A binder at this site has to cover greasy side chains while living with the charged ones beside them. The target is a DUF302 domain-containing protein from a Bacteroidia bacterium, and its largely helical surface sets leucine and phenylalanine among glutamates, an arginine and an aspartate. The binder is a nanobody. Every structure and binding verdict here comes from computation, not experiment.

Target sequence: MFIENNSRFDFDTTVEKIRELVANGGWSLLHVHDIKGIIGNKGYDVLPVTVMEVCKAPLSAKILGSDDDRAISVMMPCRISVYQKGNGDVVIGRMDAASMATGMEGAGAEVMLEAFRQMEEILAPVLV

Starting nanobody: EVQLVESGGGLVQAGGSLRLSCVASGITVSDAMLAWYRQPPGNERDWVATIVKDLILDADSVKGRFTVSRDNAKNTLYLQMNSLEPEDTATYYCWDVRNGIWGQGTLVTVSS

Predicted starting complex, target first:
Amino acid sequence: MFIENNSRFDFDTTVEKIRELVANGGWSLLHVHDIKGIIGNKGYDVLPVTVMEVCKAPLSAKILGSDDDRAISVMMPCRISVYQKGNGDVVIGRMDAASMATGMEGAGAEVMLEAFRQMEEILAPVLV
Amino acid sequence: EVQLVESGGGLVQAGGSLRLSCVASGITVSDAMLAWYRQPPGNERDWVATIVKDLILDADSVKGRFTVSRDNAKNTLYLQMNSLEPEDTATYYCWDVRNGIWGQGTLVTVSS
């Protein structure tokens, strides 16, 4: 379902390092959602949580170039969650896209698997 | 604890074949997402192939020449390398993608 690992760094540093690693890996950072801030503006208080939307256009184009695979867009762009727990641990969460890919057939599944491999390679330096 | 140990590297002439092994502990090879990487001398580590369940992907540079397989009873991942070329010279690593664990590597040298 999900993969979660503790970060080696505090919350703000983790977010900044992931931004750098995403860019260095040739991926685009499309949006950064400060969820704590967003729902805080509506009167709700939660511990820090930020969701980062990332994309690599050539991989996206391969998935979206055929009607057979366009339903995969439900899970696009890739999302990386960074959140802080009550005990102070900073966690990096993302979907286990490899498990989903193995339940699918066709070229889209292969592209999802490759995207997941690249994402895990990008995140590896930040993980405990 | 997850550990990966590569072996089977050595010196081989161009056109030859070699089979690398990656023995795993702390994970079940049949359930894991595993990858082979290689690092040519003085260069960055490059992706070679990935296996998870029935899905296998390989880099264009090795397509048709290298084959990934598993032996579940031995909890071992293999890389069968055929039609070796001097540019295949590198240290080969296996990687547990989900856990972020690398093996120590095994050196393959292909002489012309």

Numbering runs sequentially along each chain, without an antibody scheme. At the start, the binder's Met33 in CDR1 lies against the target's Leu113, Phe116 and Arg117. CDR2 covers the target's Ala101, Thr102, Glu110, Leu113 and Glu114, while CDR3 reaches from Ile3 and Asp96 across to Glu120 and Glu121. In the nanobody's framework, Tyr37 hydrogen bonds to the target's Arg117 and Glu121, and Trp47 leans on that arginine. Each round edits the running best, initially this design, and is compared with it.

## Round 1: Position 33

M33S is predicted to be very harmful. The binder's methionine spans the target's Leu113, Phe116 and Arg117, whereas the serine variant cannot be placed reliably on the target. A small hydroxyl side chain is probably a poor cover for this nonpolar patch.

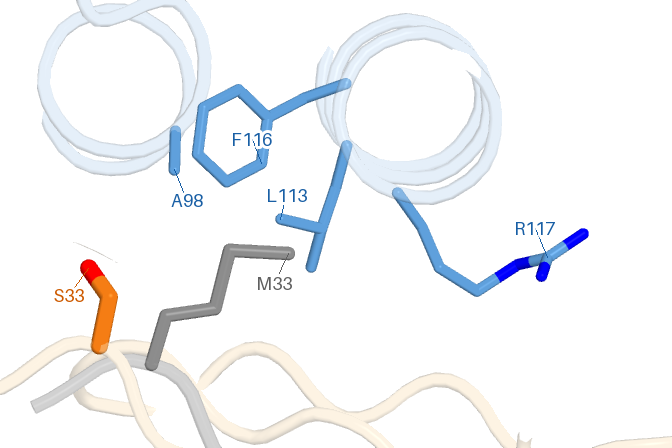
M33S beside the target's Ala98, Leu113, Phe116 and Arg117, with the old side chain gray, the new one orange and target residues blue. Here and below, any dashes link polar atoms that lie close in one sampled model; some don't hold up in repeat predictions, and the text doesn't count them.

## Round 2: Position 97

With V97N in CDR3, predicted affinity is far lower. The binder's valine rests against the target's Glu120, and with asparagine there is no trustworthy pose. The two are similar in size, which suggests that the cost lies in burying a polar amide.

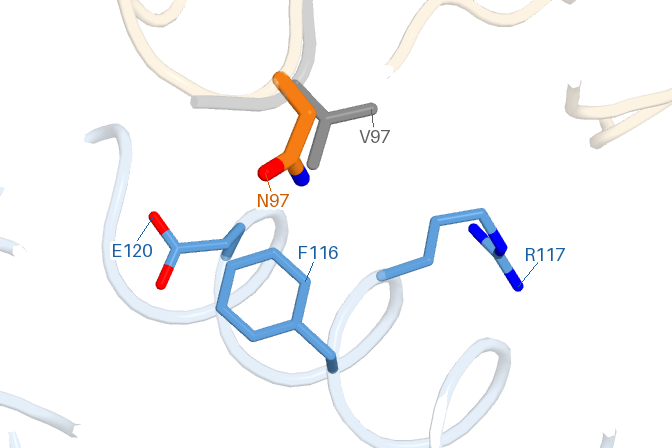
V97N, laid onto the earlier design's pose, near the target's Phe116, Arg117 and Glu120.

## Round 3: Positions 52 and 58

V52F and D58Y, both in CDR2, are together computed to be favorable. The binder's Val52 touches the target's Thr102 and Leu113, while phenylalanine keeps Leu113 and reaches Ala98. Binder position 58 makes no lasting contact before or after, and the binder's Arg98 packs less closely with the target's Ile3 and Asp96. The larger ring plausibly covers more nonpolar surface, but the edits' contributions cannot be separated. Both enter the running best.

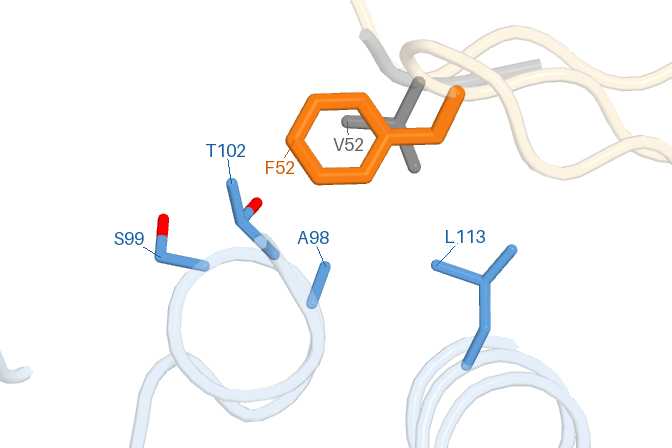
V52F with the target's Ala98, Ser99, Thr102 and Leu113.

## Round 4: Positions 33 and 52

The variant with M33F and F52V is predicted to bind worse. The binder's Phe33 retains methionine's partners and adds the target's Ala98, while Val52 gives up Ala98 for Thr102. The binder's Arg98 shifts its packing from the target's Phe116 to Asp96. A ring at 33 does not seem to replace one at 52, though either edit could be responsible.

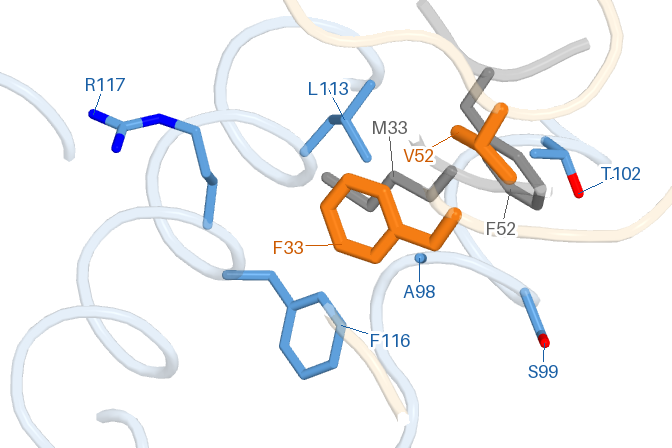
M33F and F52V among the target's Ala98, Ser99, Thr102, Leu113, Phe116 and Arg117.

## Round 5: Position 97

V97E is predicted to destabilize the complex. In the running best, the binder's Val97 touches the target's Phe116 and Glu120. Glutamate keeps the first but brings its negative charge close to the second, a likely source of repulsion. The binder's Met33 and Tyr37 also lose interactions with the target's Arg117, and Tyr37 no longer lies against Glu121.

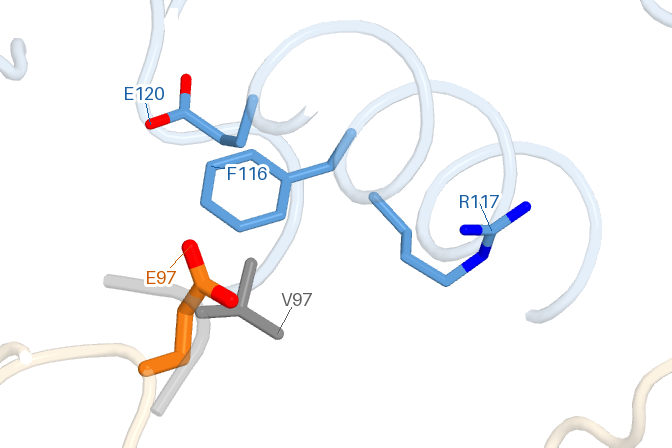
V97E next to the target's Phe116, Arg117 and Glu120.

## Round 6: Position 98

Predicted affinity is higher with R98Y in CDR3. The binder's arginine forms a salt bridge with the target's Asp96, hydrogen bonds to Ser99 and touches Phe116. Tyrosine gives up the charge but hydrogen bonds to Asp96 and Ser99, with its ring against Ile3, Asp96 and Phe116. A polar tip on a broad nonpolar body appears to suit this mixed surface, and Tyr98 joins the running best.

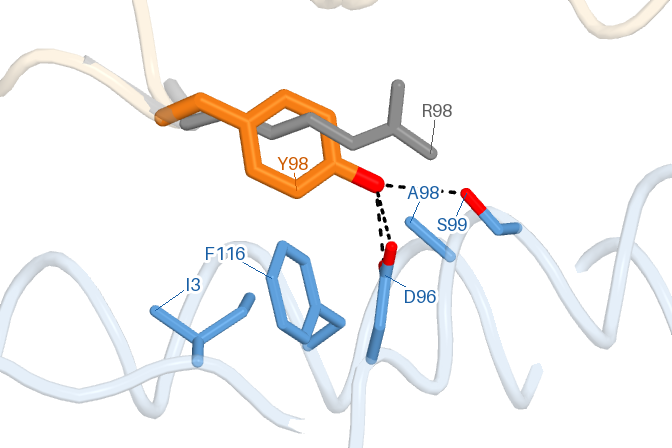
R98Y with the target's Ile3, Asp96, Ala98, Ser99 and Phe116.

## Round 7: Positions 55 and 98

L55S with Y98G is computed to be strongly unfavorable. The binder's Leu55 in CDR2 covers the target's Ala101, Thr102 and Leu113, but serine only grazes Leu113. Glycine forfeits all of the tyrosine's contacts, and the binder's Tyr37, Trp47 and Lys53 lose interactions too. Stripping two separate patches probably explains the drop, in unknown proportions.

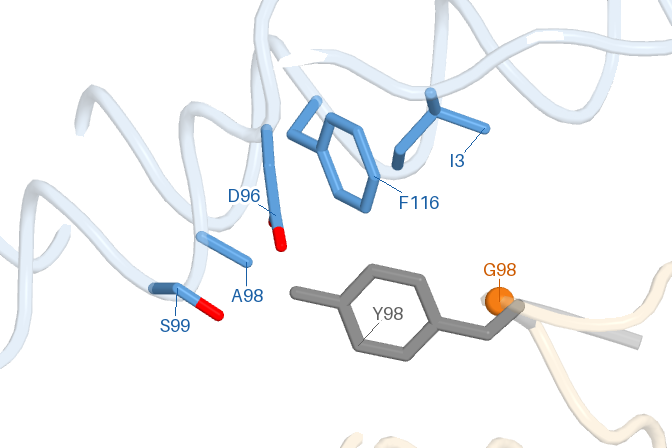
Y98G beside the target's Ile3, Asp96, Ala98, Ser99 and Phe116.

## Round 8: Positions 50 and 53

The CDR2 pair T50N and K53H is predicted to bind much worse. Binder residue 50 just brushes the target's Leu113 and Arg117 in either form, and histidine, like lysine, touches the target's Thr102. The binder's Trp47 loses contact with the target's Glu114, but the contacts do not explain so large a change.

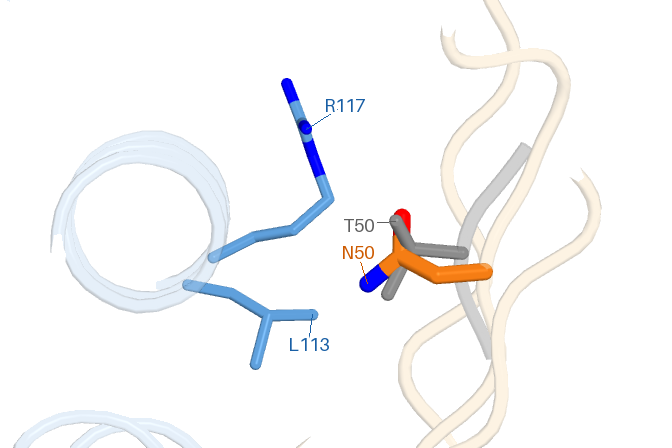
T50N near the target's Leu113 and Arg117.

## Round 9: Position 57

L57R in CDR2 is predicted to destabilize the complex severely. The binder's leucine sits against the target's Glu110, Leu113 and Glu114. Those glutamates might seem to invite arginine, yet it finds no stable partner and the pose shifts. The position seems to depend on nonpolar contact more than on complementary charge.

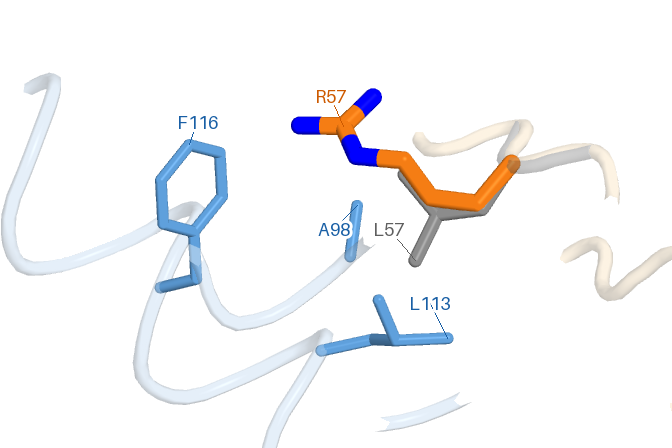
L57R, with the old binder laid onto the new pose, and the target's Ala98, Leu113 and Phe116.

## Round 10: Positions 33, 52, 57 and 98

Combining M33F, F52V, L57F and Y98R leaves predicted affinity far lower. The nanobody changes position: its Phe33 leaves methionine's patch for the target's Glu120, Val52 keeps only Ala98, and Phe57 trades Glu110 for Arg117. The binder's Arg98 restores the salt bridge to the target's Asp96 but misses Phe116 and Ser99. New contacts from the binder's Trp47, Thr50 and Leu55 apparently cannot offset these changes and the loss of Tyr37's hydrogen bonds.

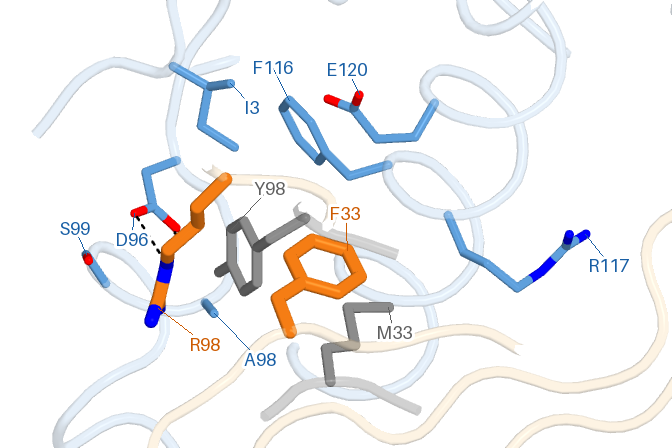
Y98R and M33F with the target's Ile3, Asp96, Ala98, Ser99, Phe116, Arg117 and Glu120.

## Round 11: Positions 33 and 55

Together, M33V and L55M are predicted to be very harmful. The binder's Met33 and Leu55 both touch the target's Leu113, and with them replaced no dependable pose emerges. Both substitutes are hydrophobic, so shape presumably matters as well, at one position or both.

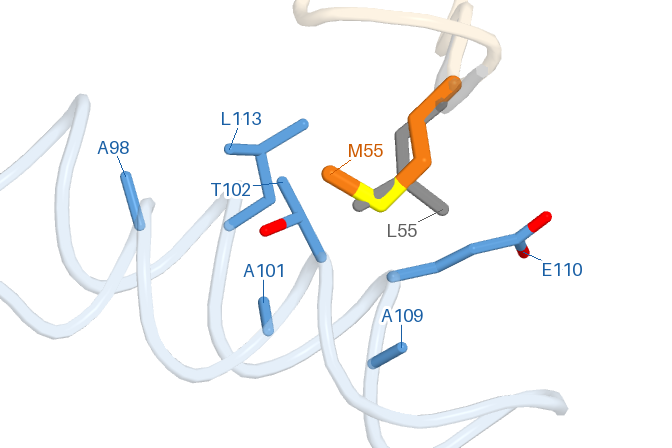
L55M, laid onto the earlier design's pose, with the target's Ala98, Ala101, Thr102, Ala109, Glu110 and Leu113.

## Round 12: Positions 33 and 55

M33F paired with L55G is computed to be highly unfavorable. Again the binding mode is uncertain. Glycine leaves no side chain to cover the target's Ala101, Thr102 and Leu113. The binder accommodates Phe33 in a defined pose in round 4, which casts suspicion on the glycine without isolating it.

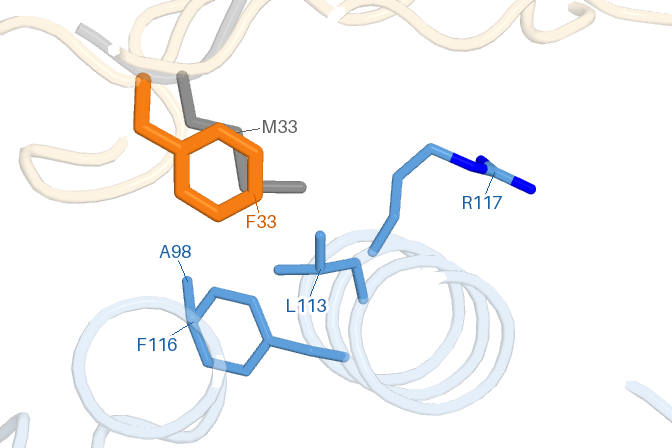
M33F beside the target's Ala98, Leu113, Phe116 and Arg117.

## Round 13: Positions 53 and 98

With K53R and Y98V, the nanobody is predicted to bind far worse. Its Arg53 keeps lysine's contact with the target's Thr102 and adds a hydrogen bond. Valine still touches the target's Ile3 and Phe116 but cannot hydrogen bond to Asp96 or Ser99, and the binder's Val97 slips off Phe116. The losses in CDR3 plausibly outweigh the new bond.

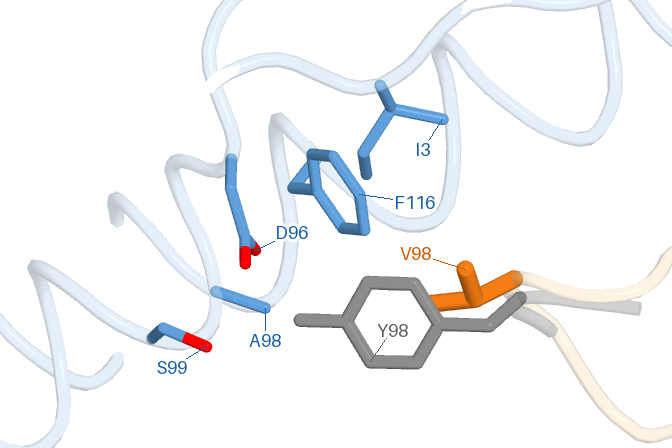
Y98V with the target's Ile3, Asp96, Ala98, Ser99 and Phe116.

## Round 14: Positions 33 and 97

M33F and V97Y are jointly predicted to destabilize the complex greatly. The binder's Phe33 gains the target's Ala98 but loses Arg117, while Tyr97 keeps Glu120 and loses Phe116. The binder's Tyr37 no longer hydrogen bonds to the target's Arg117 or Glu121. Two added rings may be too bulky to let the framework settle against the helix.

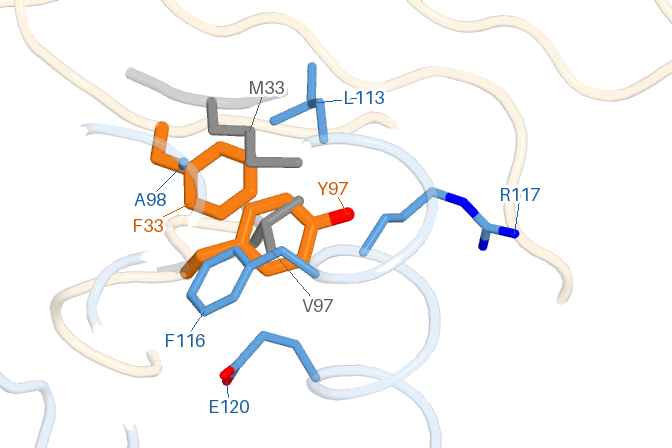
M33F and V97Y against the target's Ala98, Leu113, Phe116, Arg117 and Glu120.

## Round 15: Position 55

Predicted affinity is much lower after L55E. The binder's leucine lies on the target's Ala101, Thr102 and Leu113, and the glutamate variant has no convincing pose. A carboxylate would probably be costly to bury on this uncharged patch, particularly with the target's Glu110 nearby.

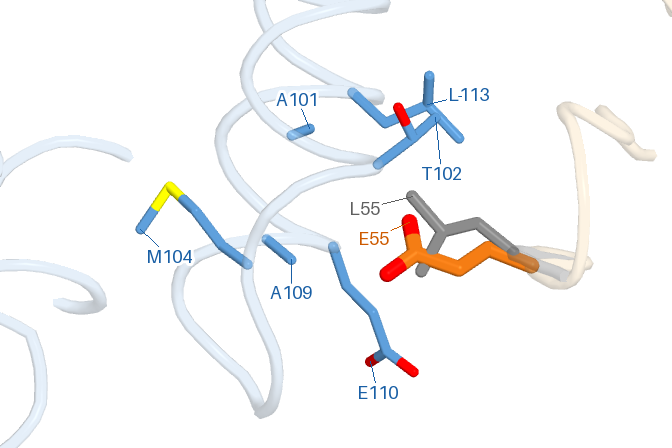
L55E, laid onto the earlier design's pose, with the target's Ala101, Thr102, Met104, Ala109, Glu110 and Leu113.

## Round 16: Positions 33, 57, 97 and 99

The set M33P, L57P, V97I and N99K is predicted to be helpful. The binder's Pro33 keeps the target's Phe116 and exchanges Leu113 and Arg117 for Ala98, while Pro57 retains Glu110 and Leu113 but not Glu114. The binder's Ile97 adds the target's Arg117 to valine's contacts. Binder position 99 in CDR3 has no consistent partner either way, and Tyr98 loses its hydrogen bond to the target's Ser99.

Prolines offer compact nonpolar surfaces and may stiffen the loops, while isoleucine may fill space that methionine vacates. No edit can be credited alone, and all four pass into the running best.

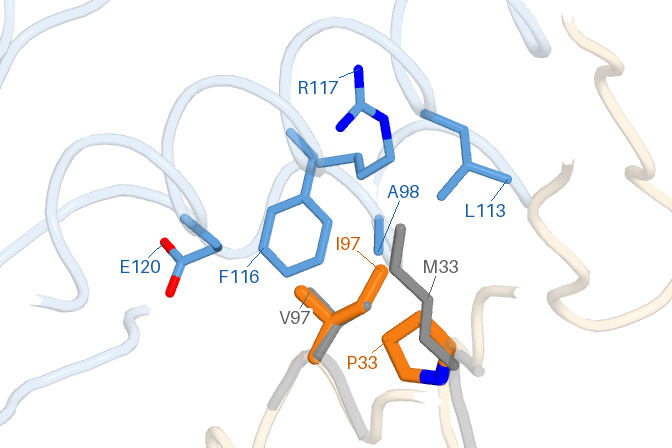
M33P and V97I with the target's Ala98, Leu113, Phe116, Arg117 and Glu120.

## Round 17: Positions 52, 57, 97 and 98

F52V, P57I, I97V and Y98R are collectively computed to be very unfavorable. The binder's Ile57 gains the target's Glu114, but Val52 loses Ala98 and Val97 loses Arg117. The binder's Arg98 keeps the target's Ile3 and forms a salt bridge with Asp96, yet leaves Phe116. As in round 6, that ion pair seems a poor substitute for the tyrosine, although here the blame may be shared.

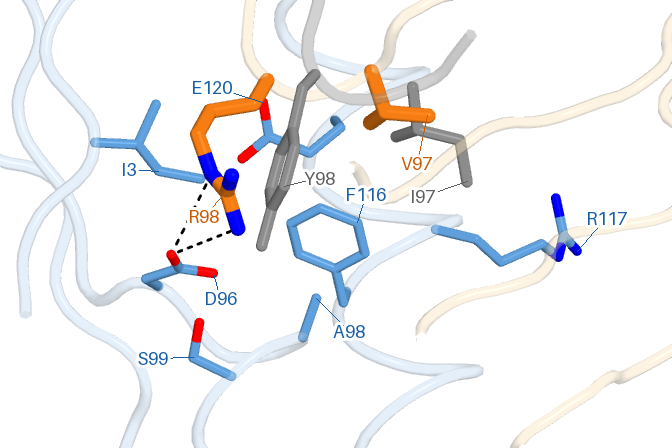
Y98R and I97V with the target's Ile3, Asp96, Ala98, Ser99, Phe116, Arg117 and Glu120.

## Round 18: Positions 33, 50, 57 and 98

The variant carrying P33S, T50I, P57G and Y98G is predicted to bind much worse. The binder's Ile50 adds the target's Arg117 to threonine's contact with Leu113, but Ser33 keeps only Phe116, and neither glycine holds any of its predecessor's contacts. The binder's Phe52 and Leu55 come away from the target's Leu113, and Ile97 from Arg117. This broad loss of packing probably overwhelms any local gain.

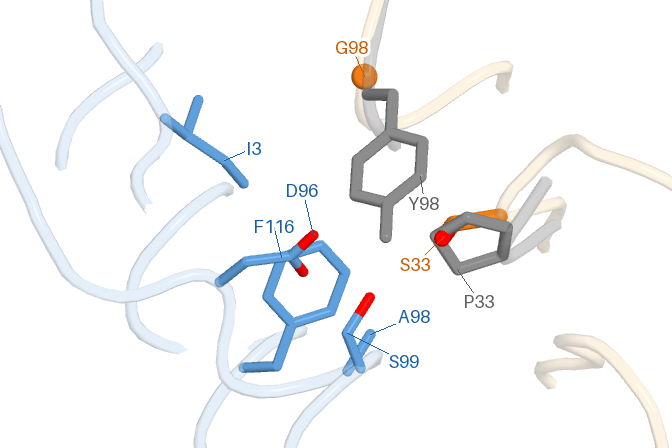
Y98G and P33S beside the target's Ile3, Asp96, Ala98, Ser99 and Phe116.

## What this target wants

The best design overall comes from round 16 and carries M33P, V52F, L57P, D58Y, V97I, R98Y and N99K. It is predicted to bind far better than the start, with a confidently modelled interface.

Final nanobody: EVQLVESGGGLVQAGGSLRLSCVASGITVSDAPLAWYRQPPGNERDWVATIFKDLIPYADSVKGRFTVSRDNAKNTLYLQMNSLEPEDTATYYCWDIYKGIWGQGTLVTVSS

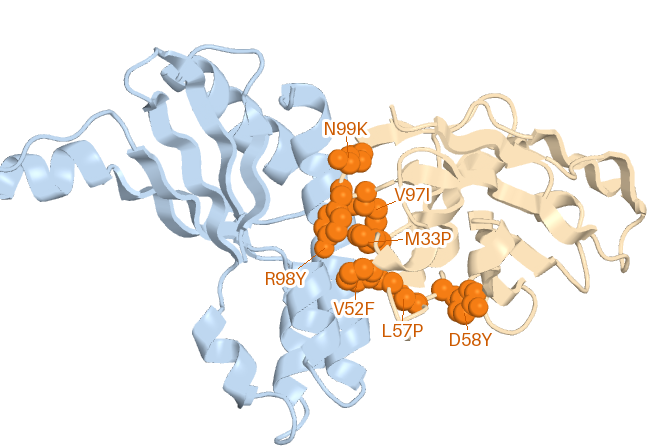
The whole final complex, with the target pale blue, the binder pale orange and side chains that differ from the start as orange spheres.

The predictions favor nonpolar cover for the target's Leu113 and Phe116. The binder's Phe52, Leu55 and Pro57 surround the first, with Thr50 alongside and Lys53 on nearby Thr102, while its Pro33, Ile97 and Tyr98 meet the second. The best-supported single choice is tyrosine at binder position 98, whose ring packs while its hydroxyl can engage the target's Asp96. Leucine at 55 and a branched aliphatic residue at 97 are also favored. Phe52, Ile97 and the prolines succeed only in combinations, as do Tyr58 and Lys99, which have no evident interface role. The binder's Tyr37, Trp47 and Trp95 are never edited, but they carry much of the contact with the target's Glu114, Arg117, Glu120 and Glu121.

On the binder, the predictions argue against serine at 33, glutamate at 55, arginine at 57, and asparagine or glutamate at 97. Combinations with phenylalanine at 33 or glycine at 55, 57 or 98 also fare poorly. Despite this surface's many charges, the computed preference is for closely fitting nonpolar side chains, with hydrogen bonds supplied by well-placed tyrosines.